The target was a bacterial DUF4280 domain-containing protein: MALQVTMGATMQCSFGLAPSSLVVLPLGRVLAGTGAASVMDHLPMVNIPPFGMCNCLGNPQVAAATAAAQGVLTPMPCVPATSAPWLPGAPTVQIGGAPVLQDSSKLMCAWGGVIQIVAPAQATVMTP

The starting nanobody, numbered sequentially along its chain, was: EVQLVESGGGVVQPGGSLRLSCVASRISIRNHQMAWYRQTPGNQRDWLATINSGGMIFYADSVKGRFTVSRDNAKNTVYLQMNSLRPEDTALYYCRDNNTDYWGQGTLVTVSS

The two are predicted to dock like this:
């Protein structure tokens, strides 16, 4: 059992130095007063705002800044590289043909970070 | 089993100070990004601060200048020094290992006037 995730959920990247808030676009509103999220809400800078500064060496800006600092890890602004959907989605509940996002879902950043839901923005709706 | 255990909470008057500890067992946090959160009843956990493995620290605006995070990797411990405490700082305080998504059970801080 997991909690359903909605607009404004708090996310944390394993290499991001600050949390970020999930943005769900208002296309095809599903519930009054809620922006229910699906696994397809993963677009960089649209659904996934930056996590402050990134300290992952897989990020080319971090790698370059660290090399310029003679190997001293040097964080750079986060630019999420989230080209694939969240996994897993809820197996039996869909929005617009895509599984709903649940608080156990994870999102992979191509630089190497794992993005997790730390607060799903609602506490009452569960998914199986 | 891996555990994060917070301690150091208690009752303090406004303007007071407390130092919280988060001790990890059965994992090393030396190369991990660690974070502090707090939670008031009926609300979701609020992020307070993150400390990376190299000791760089980022703070939420609400606590910047009053709270300080540090780490002691030899003791497998992260600290939260809280100064100039206010009644609105009353909460259950959690530590989180951002690399493994483990949470502690929390330590209660009460700031009463």
């Amino acid at each position: 059992m997991a909690l359903q995730v909605t607009m404004g959920a708090t996310m944390q990247c394993s290499f991001g130095l600050a949390p970020s808030s999930l943005v769900v676009l208002p296309l095809g509103r599903v519930l009054a007063g809620t922006g229910a999220a699906s696994v397809m809400d993963h677009l960089p800078m649209v659904n996934i705002p930056p996590f402050g500064m990134c300290n992952c060496l897989g990020n080319p800006q971090v790698a370059a800044a660290t090399a310029a600092a003679q190997g001293v890890l040097t964080p750079m602004p986060c630019v999420p590289a989230t080209s694939a959907p969240w996994l897993p989605g809820a197996p039996t509940v869909q929005i617009g043909g895509a599984p709903v996002l649940q608080d156990s879902s994870k999102l992979m950043c191509a630089w190497g970070g794992v993005i997790q839901i730390v607060a799903p923005a609602q506490a009452t709706v569960m998914t199986p | 089993e891996v555990q994060l255990v917070e301690s150091g909470g208690g009752v303090v008057q406004p303007g007071g100070s407390l130092r919280l500890s988060c001790v990890a067992s059965r994992i090393s946090i030396r190369n991990h990004q660690m974070a502090w959160y707090r939670q008031t009843p009926g609300n979701q956990r609020d992020w307070l601060a993150t400390i990376n493995s190299g000791g760089m620290i980022f703070y939420a605006d609400s606590v910047k200048g009053r709270f300080t995070v540090s780490r002691d990797n030899a003791k497998n411990t992260v600290y939260l020094q809280m100064n100039s405490l206010r009644p609105e700082d009353t909460a259950l305080y959690y530590c989180r290992d951002n690399n493994t998504d483990y949470w502690g059970q929390g330590t209660l801080v009460t700031v009463s006037s």

All structures and binding outcomes here were computed, not measured.

The first step was R96Y in the binder's CDR3, where the arginine hydrogen-bonded to target Q116. Under this swap, predicted affinity fell, and it was dropped. The variant could not be placed reliably, so blaming the lost hydrogen bond is only a guess.

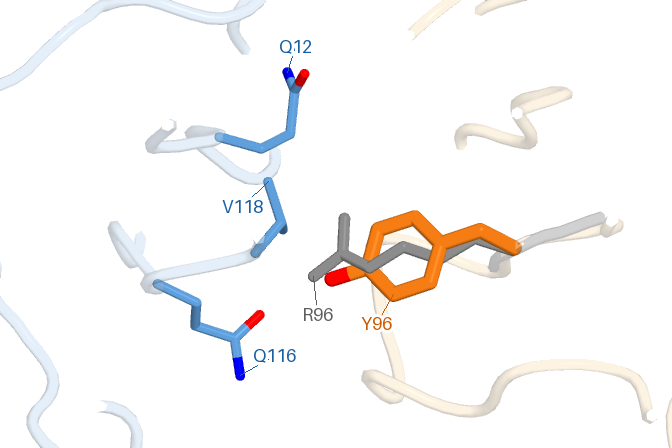
R96Y laid onto the earlier design's pose near target Q12, Q116 and V118, with the old side chain gray, the new one orange and the target's residues blue. Throughout, dashed lines are the polar contacts of just the one model drawn; the discussion ignores those that don't recur across predictions.

Next came Q33N in CDR1 with D101A in CDR3. Q33 hydrogen-bonded to target N55 and the backbone of S14 and G16, while D101 lay against Q116 and hydrogen-bonded to it. The pair raised predicted affinity and was kept. N33 held on to N55 and rested against L17, A101 only grazed Q116, and the binder's framework Y37 gained a hydrogen bond to target Q12. The shorter amide may have fitted the loop better, but neither swap was isolated.

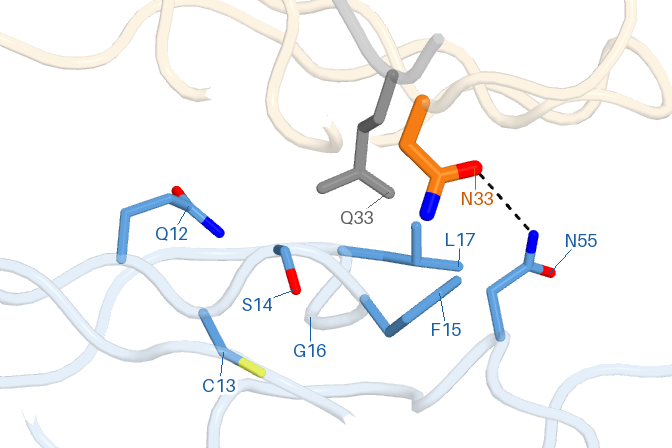
Q33N beside target Q12 through L17 and N55.

M56R changed a CDR2 methionine lying against target P75. The variant was predicted to bind about as tightly as the best design so far and was set aside. Arginine only brushed the proline, suggesting that close contact there mattered little.

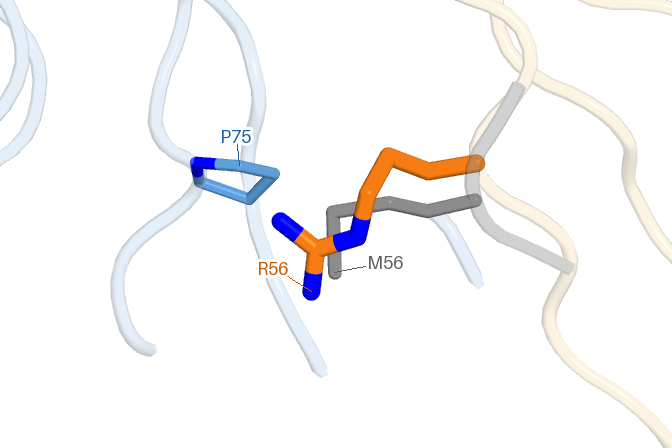
M56R beside target P75.

R96Y was then tried with N33 and A101 present, again removing the bond to target Q116. Modelled binding stayed about level, and arginine remained. Y96 leaned on target V118 and binder N98 bonded to the G16 backbone, while Y37 lost its bond to Q12. Gains and losses plausibly cancelled.

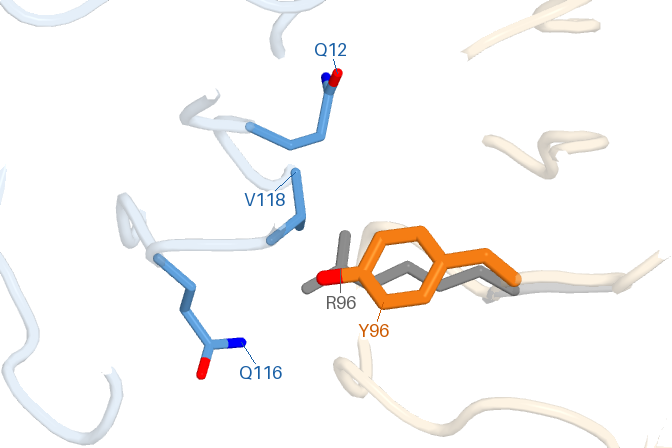
R96Y among target Q12, Q116 and V118.

N52D altered a CDR2 asparagine that now touched target L17 and hydrogen-bonded to N55. Against the best design so far, the prediction was far better, and D52 was carried forward. It kept the L17 contact but lost the hydrogen bond, so the contacts did not explain the gain. A nearly identical shape with a negative charge suggested electrostatics or an effect on the loop's conformation.

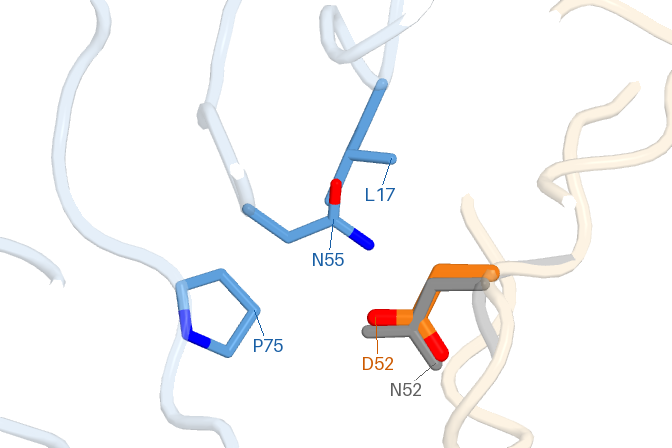
N52D near target L17, N55 and P75.

R96Y returned on the D52 background, where arginine still bonded to target Q116. Under the swap, computed affinity hardly moved, and it was not adopted. Y96 touched Q12 and V118, and binder N98 again reached the G16 backbone. These contacts apparently compensated without adding anything.

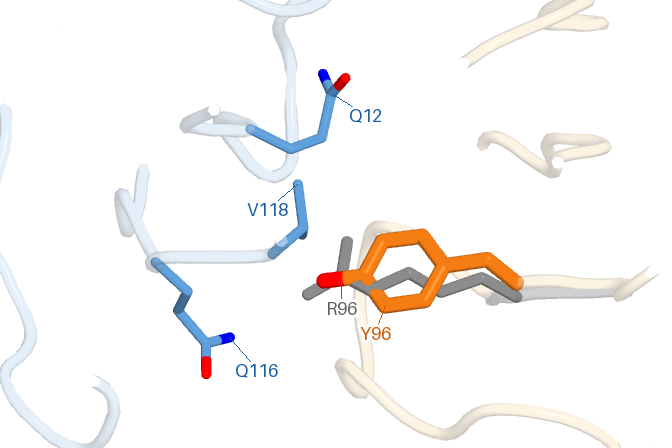
R96Y with target Q12, Q116 and V118.

R96D and N98R together replaced the Q116 partner and a CDR3 asparagine resting on target Q12. They lowered predicted affinity sharply and were discarded. No dependable pose emerged. Aspartate may have been too short to reach Q116, or arginine too bulky beside Q12.

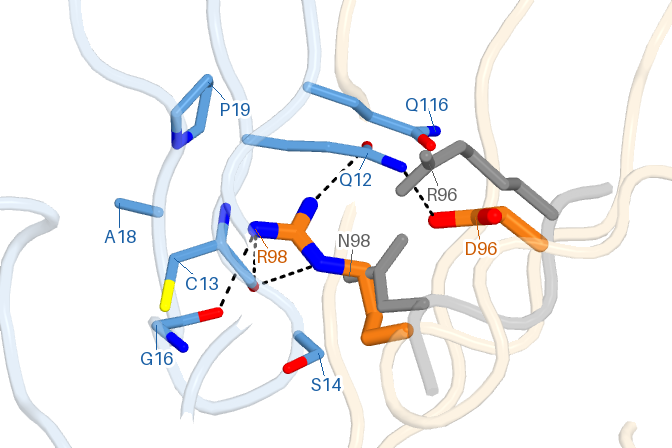
R96D and N98R near target Q12, S14, G16, P19 and Q116.

N33I came with A101G. N33 by now hydrogen-bonded to target N55 and the S14 backbone and touched L17, whereas A101 skimmed Q116. The variant was predicted to bind less tightly than the best design so far and was dropped. I33 contacted F15, L17 and N55, and G101 still only skimmed Q116. Isoleucine cannot replace an amide's hydrogen bonds, a likely cost, though glycine could also have loosened CDR3.

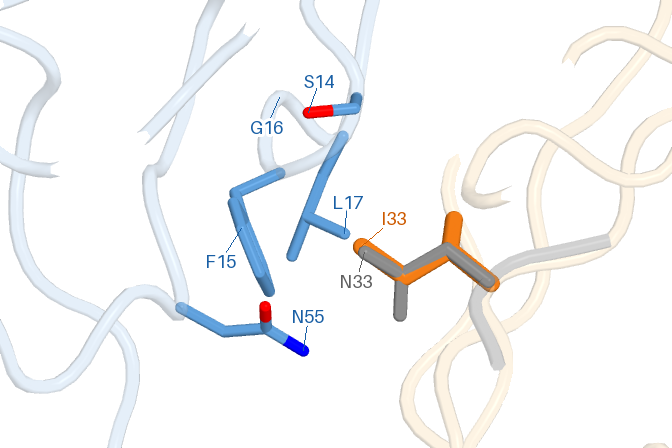
N33I beside target S14 through L17 and N55.

M56I and N99D changed the binder's contact with target P75 and a CDR3 residue just grazing S14 and F15. Modelled binding was much looser, and neither was kept. I56 still lay on P75 and D99 still grazed S14, so the contacts offered little explanation.

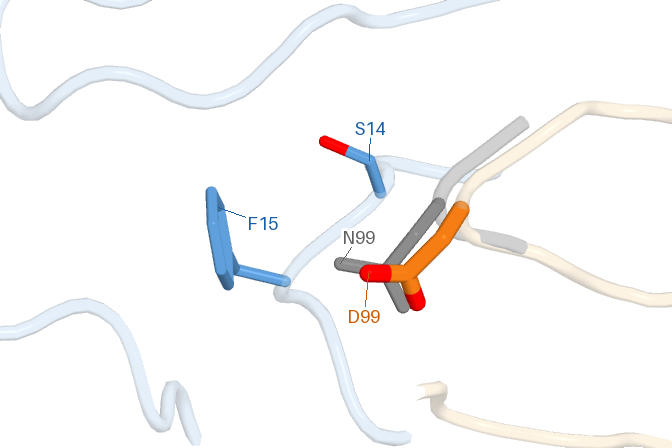
N99D near target S14 and F15.

R96W put an indole in place of the arginine bonded to target Q116. The prediction was far worse than for the best design so far, and arginine stayed. W96 made only glancing contact with Q12 and Y37 lost its bond there, although binder D52 and N98 gained bonds to N55 and the G16 backbone. Unlike tyrosine, the larger ring never settled on V118, perhaps because it did not fit.

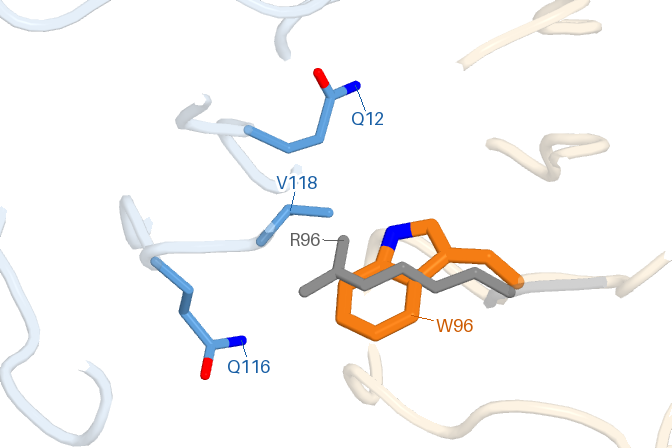
R96W among target Q12, Q116 and V118.

D52W and F58Y replaced two CDR2 residues touching target L17, with F58 also against M53. Under these swaps, predicted affinity declined, and both were dropped. W52 bonded to the G16 backbone and spread over G16, L17, M53 through N55, and P75, while Y58 touched L17 and A18. Binder Q44 and M56 gained contacts, but N33 lost L17, Y37 its bond to Q12, and W47 its contact with A18. The extra bulk may have shifted the binder, besides costing it the aspartate.

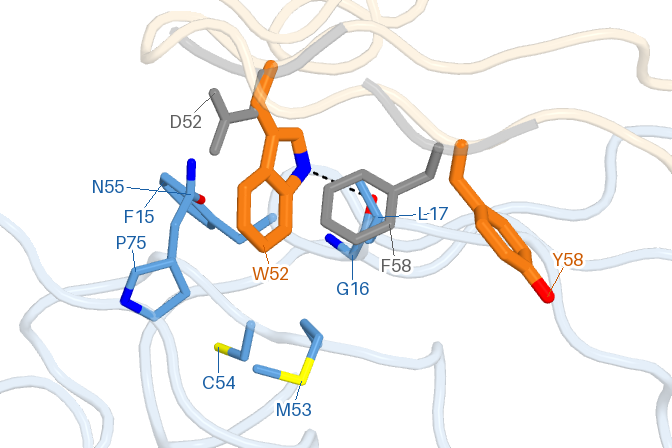
D52W and F58Y near target F15 through L17, M53 through N55, and P75.

T50I was paired with A101K. T50, in CDR2, lay against target L17 and hydrogen-bonded to its backbone, while A101 was at the fringe of Q116. The pair cut predicted affinity steeply and was discarded. The complex could not be modelled with confidence. Losing the threonine hydroxyl was a plausible cause, but lysine may have contributed.

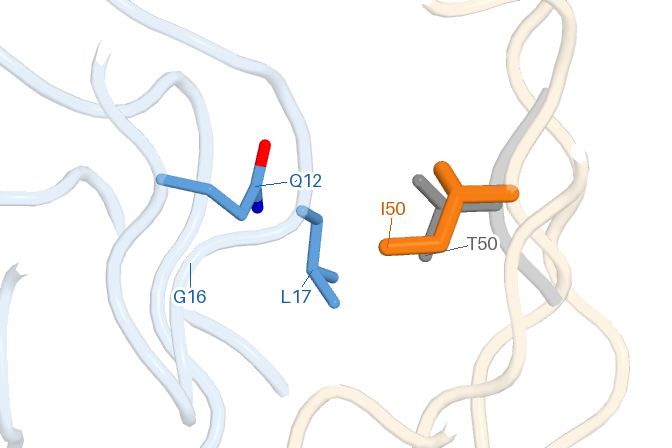
T50I near target Q12, G16 and L17.

M56R then reappeared with I57T. Binder M56 lay on target P75, and its neighbour I57 had no lasting target contact. This variant was predicted to bind more tightly than the best design so far and replaced it. R56 rested on P75, and T57 still made no steady contact, leaving the gain unexplained. M56R alone had been neutral, but before D52 arrived, so T57 could not simply take the credit.

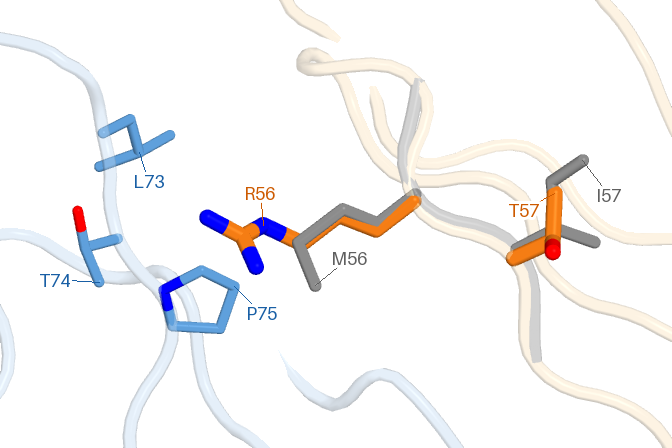
M56R and I57T near target L73, T74 and P75.

R56M with N99W changed the residue on target P75 and the one brushing S14 and F15. Computed binding was far looser, and the pair was dropped. M56 kept P75, and W99 made fuller contact with S14 and F15, which evidently did not rescue the variant.

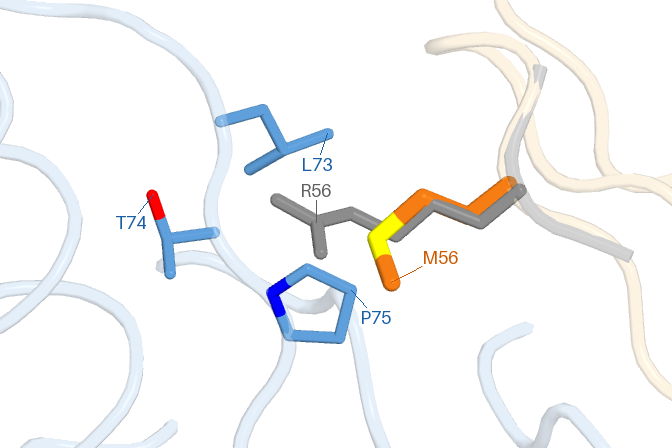
R56M near target L73, T74 and P75.

N33Q restored the original glutamine where asparagine bonded to target S14 and N55 and touched L17. The prediction was far worse than for the best design so far, so N33 stayed. No reliable pose was found. Glutamine had fitted in the starting design, so its extra methylene presumably clashed with the arrangement that had developed since.

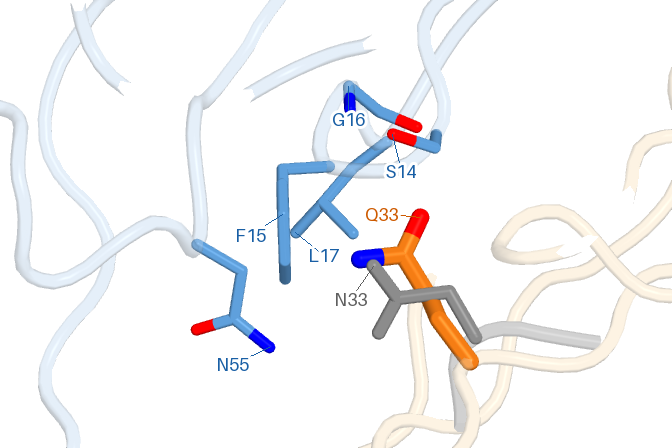
N33Q beside target S14 through L17 and N55.

R56M was also tried with N99V, again changing the residues at target P75 and near S14 and F15. Under this pair, predicted affinity fell steeply, and it was rejected. M56 touched P75 and V99 grazed S14, which explained little. Every variant replacing N99 had fared badly, hinting at a role in shaping CDR3, but each had also changed position 56.

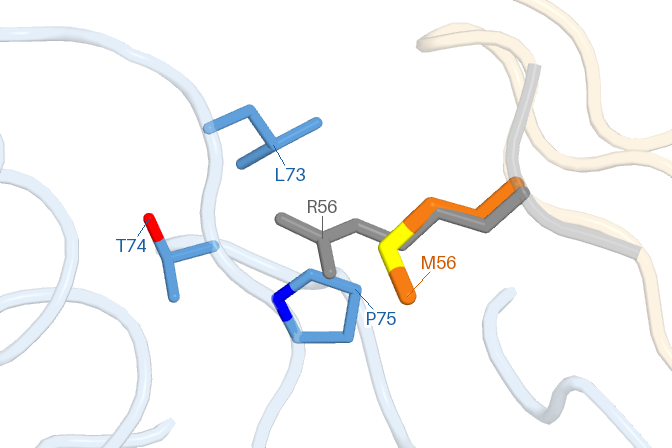
R56M beside target L73 through P75.

D52N and F58M replaced the aspartate on target L17 and the ring spanning L17 and M53. They greatly lowered predicted affinity and were not kept. N52 still touched L17 and M58 reached L17, A18 and M53, but binder N33 lost L17. Undoing the earlier N52D gain was a likely cause, though the missing ring may also have mattered.

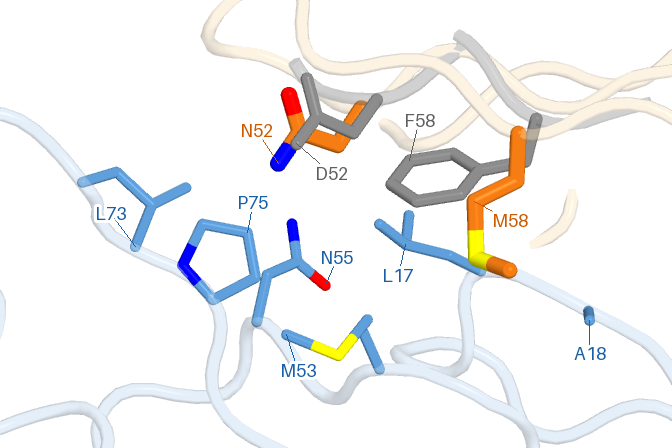
D52N and F58M near target L17, A18, M53, N55, L73 and P75.

The best design overall carried Q33N, N52D, M56R, I57T and D101A. It was predicted to bind far better than the start, with a moderately confident interface: EVQLVESGGGVVQPGGSLRLSCVASRISIRNHNMAWYRQTPGNQRDWLATIDSGGRTFYADSVKGRFTVSRDNAKNTVYLQMNSLRPEDTALYYCRDNNTAYWGQGTLVTVSS

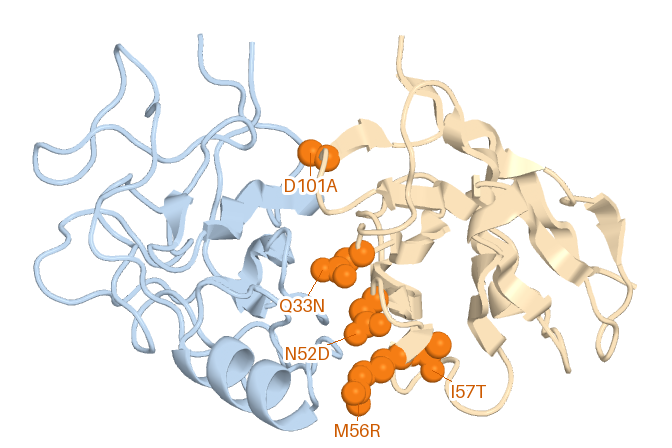
The final complex, with the target pale blue, the binder pale orange and side chains that differ from the start as orange spheres.

The predictions favored a binder gathered around the target's S14 to P19 loop, especially L17. The clearest preferences were for a short amide at binder position 33, bonding to N55 and the S14 backbone, and for aspartate at 52. The best design also kept the T50 hydroxyl on the L17 backbone, F58 across L17 and M53, and N98 on Q12, though none was tested alone. R56 on P75 helped in combination with T57, and a small A101 was sufficient. At 96, arginine bonded to Q116, and tyrosine at best matched it.

The binder's framework, never varied, supplied the rest: W47 on target A18 and P19, Y37 and W103 on V118, Y37 bonding to Q12, and Q44 on A119. The predictions disfavored tryptophan at 96, a return to glutamine at 33, and the combinations that removed T50, D52 or N99. Larger side chains with more contacts were no guarantee of tighter predicted binding.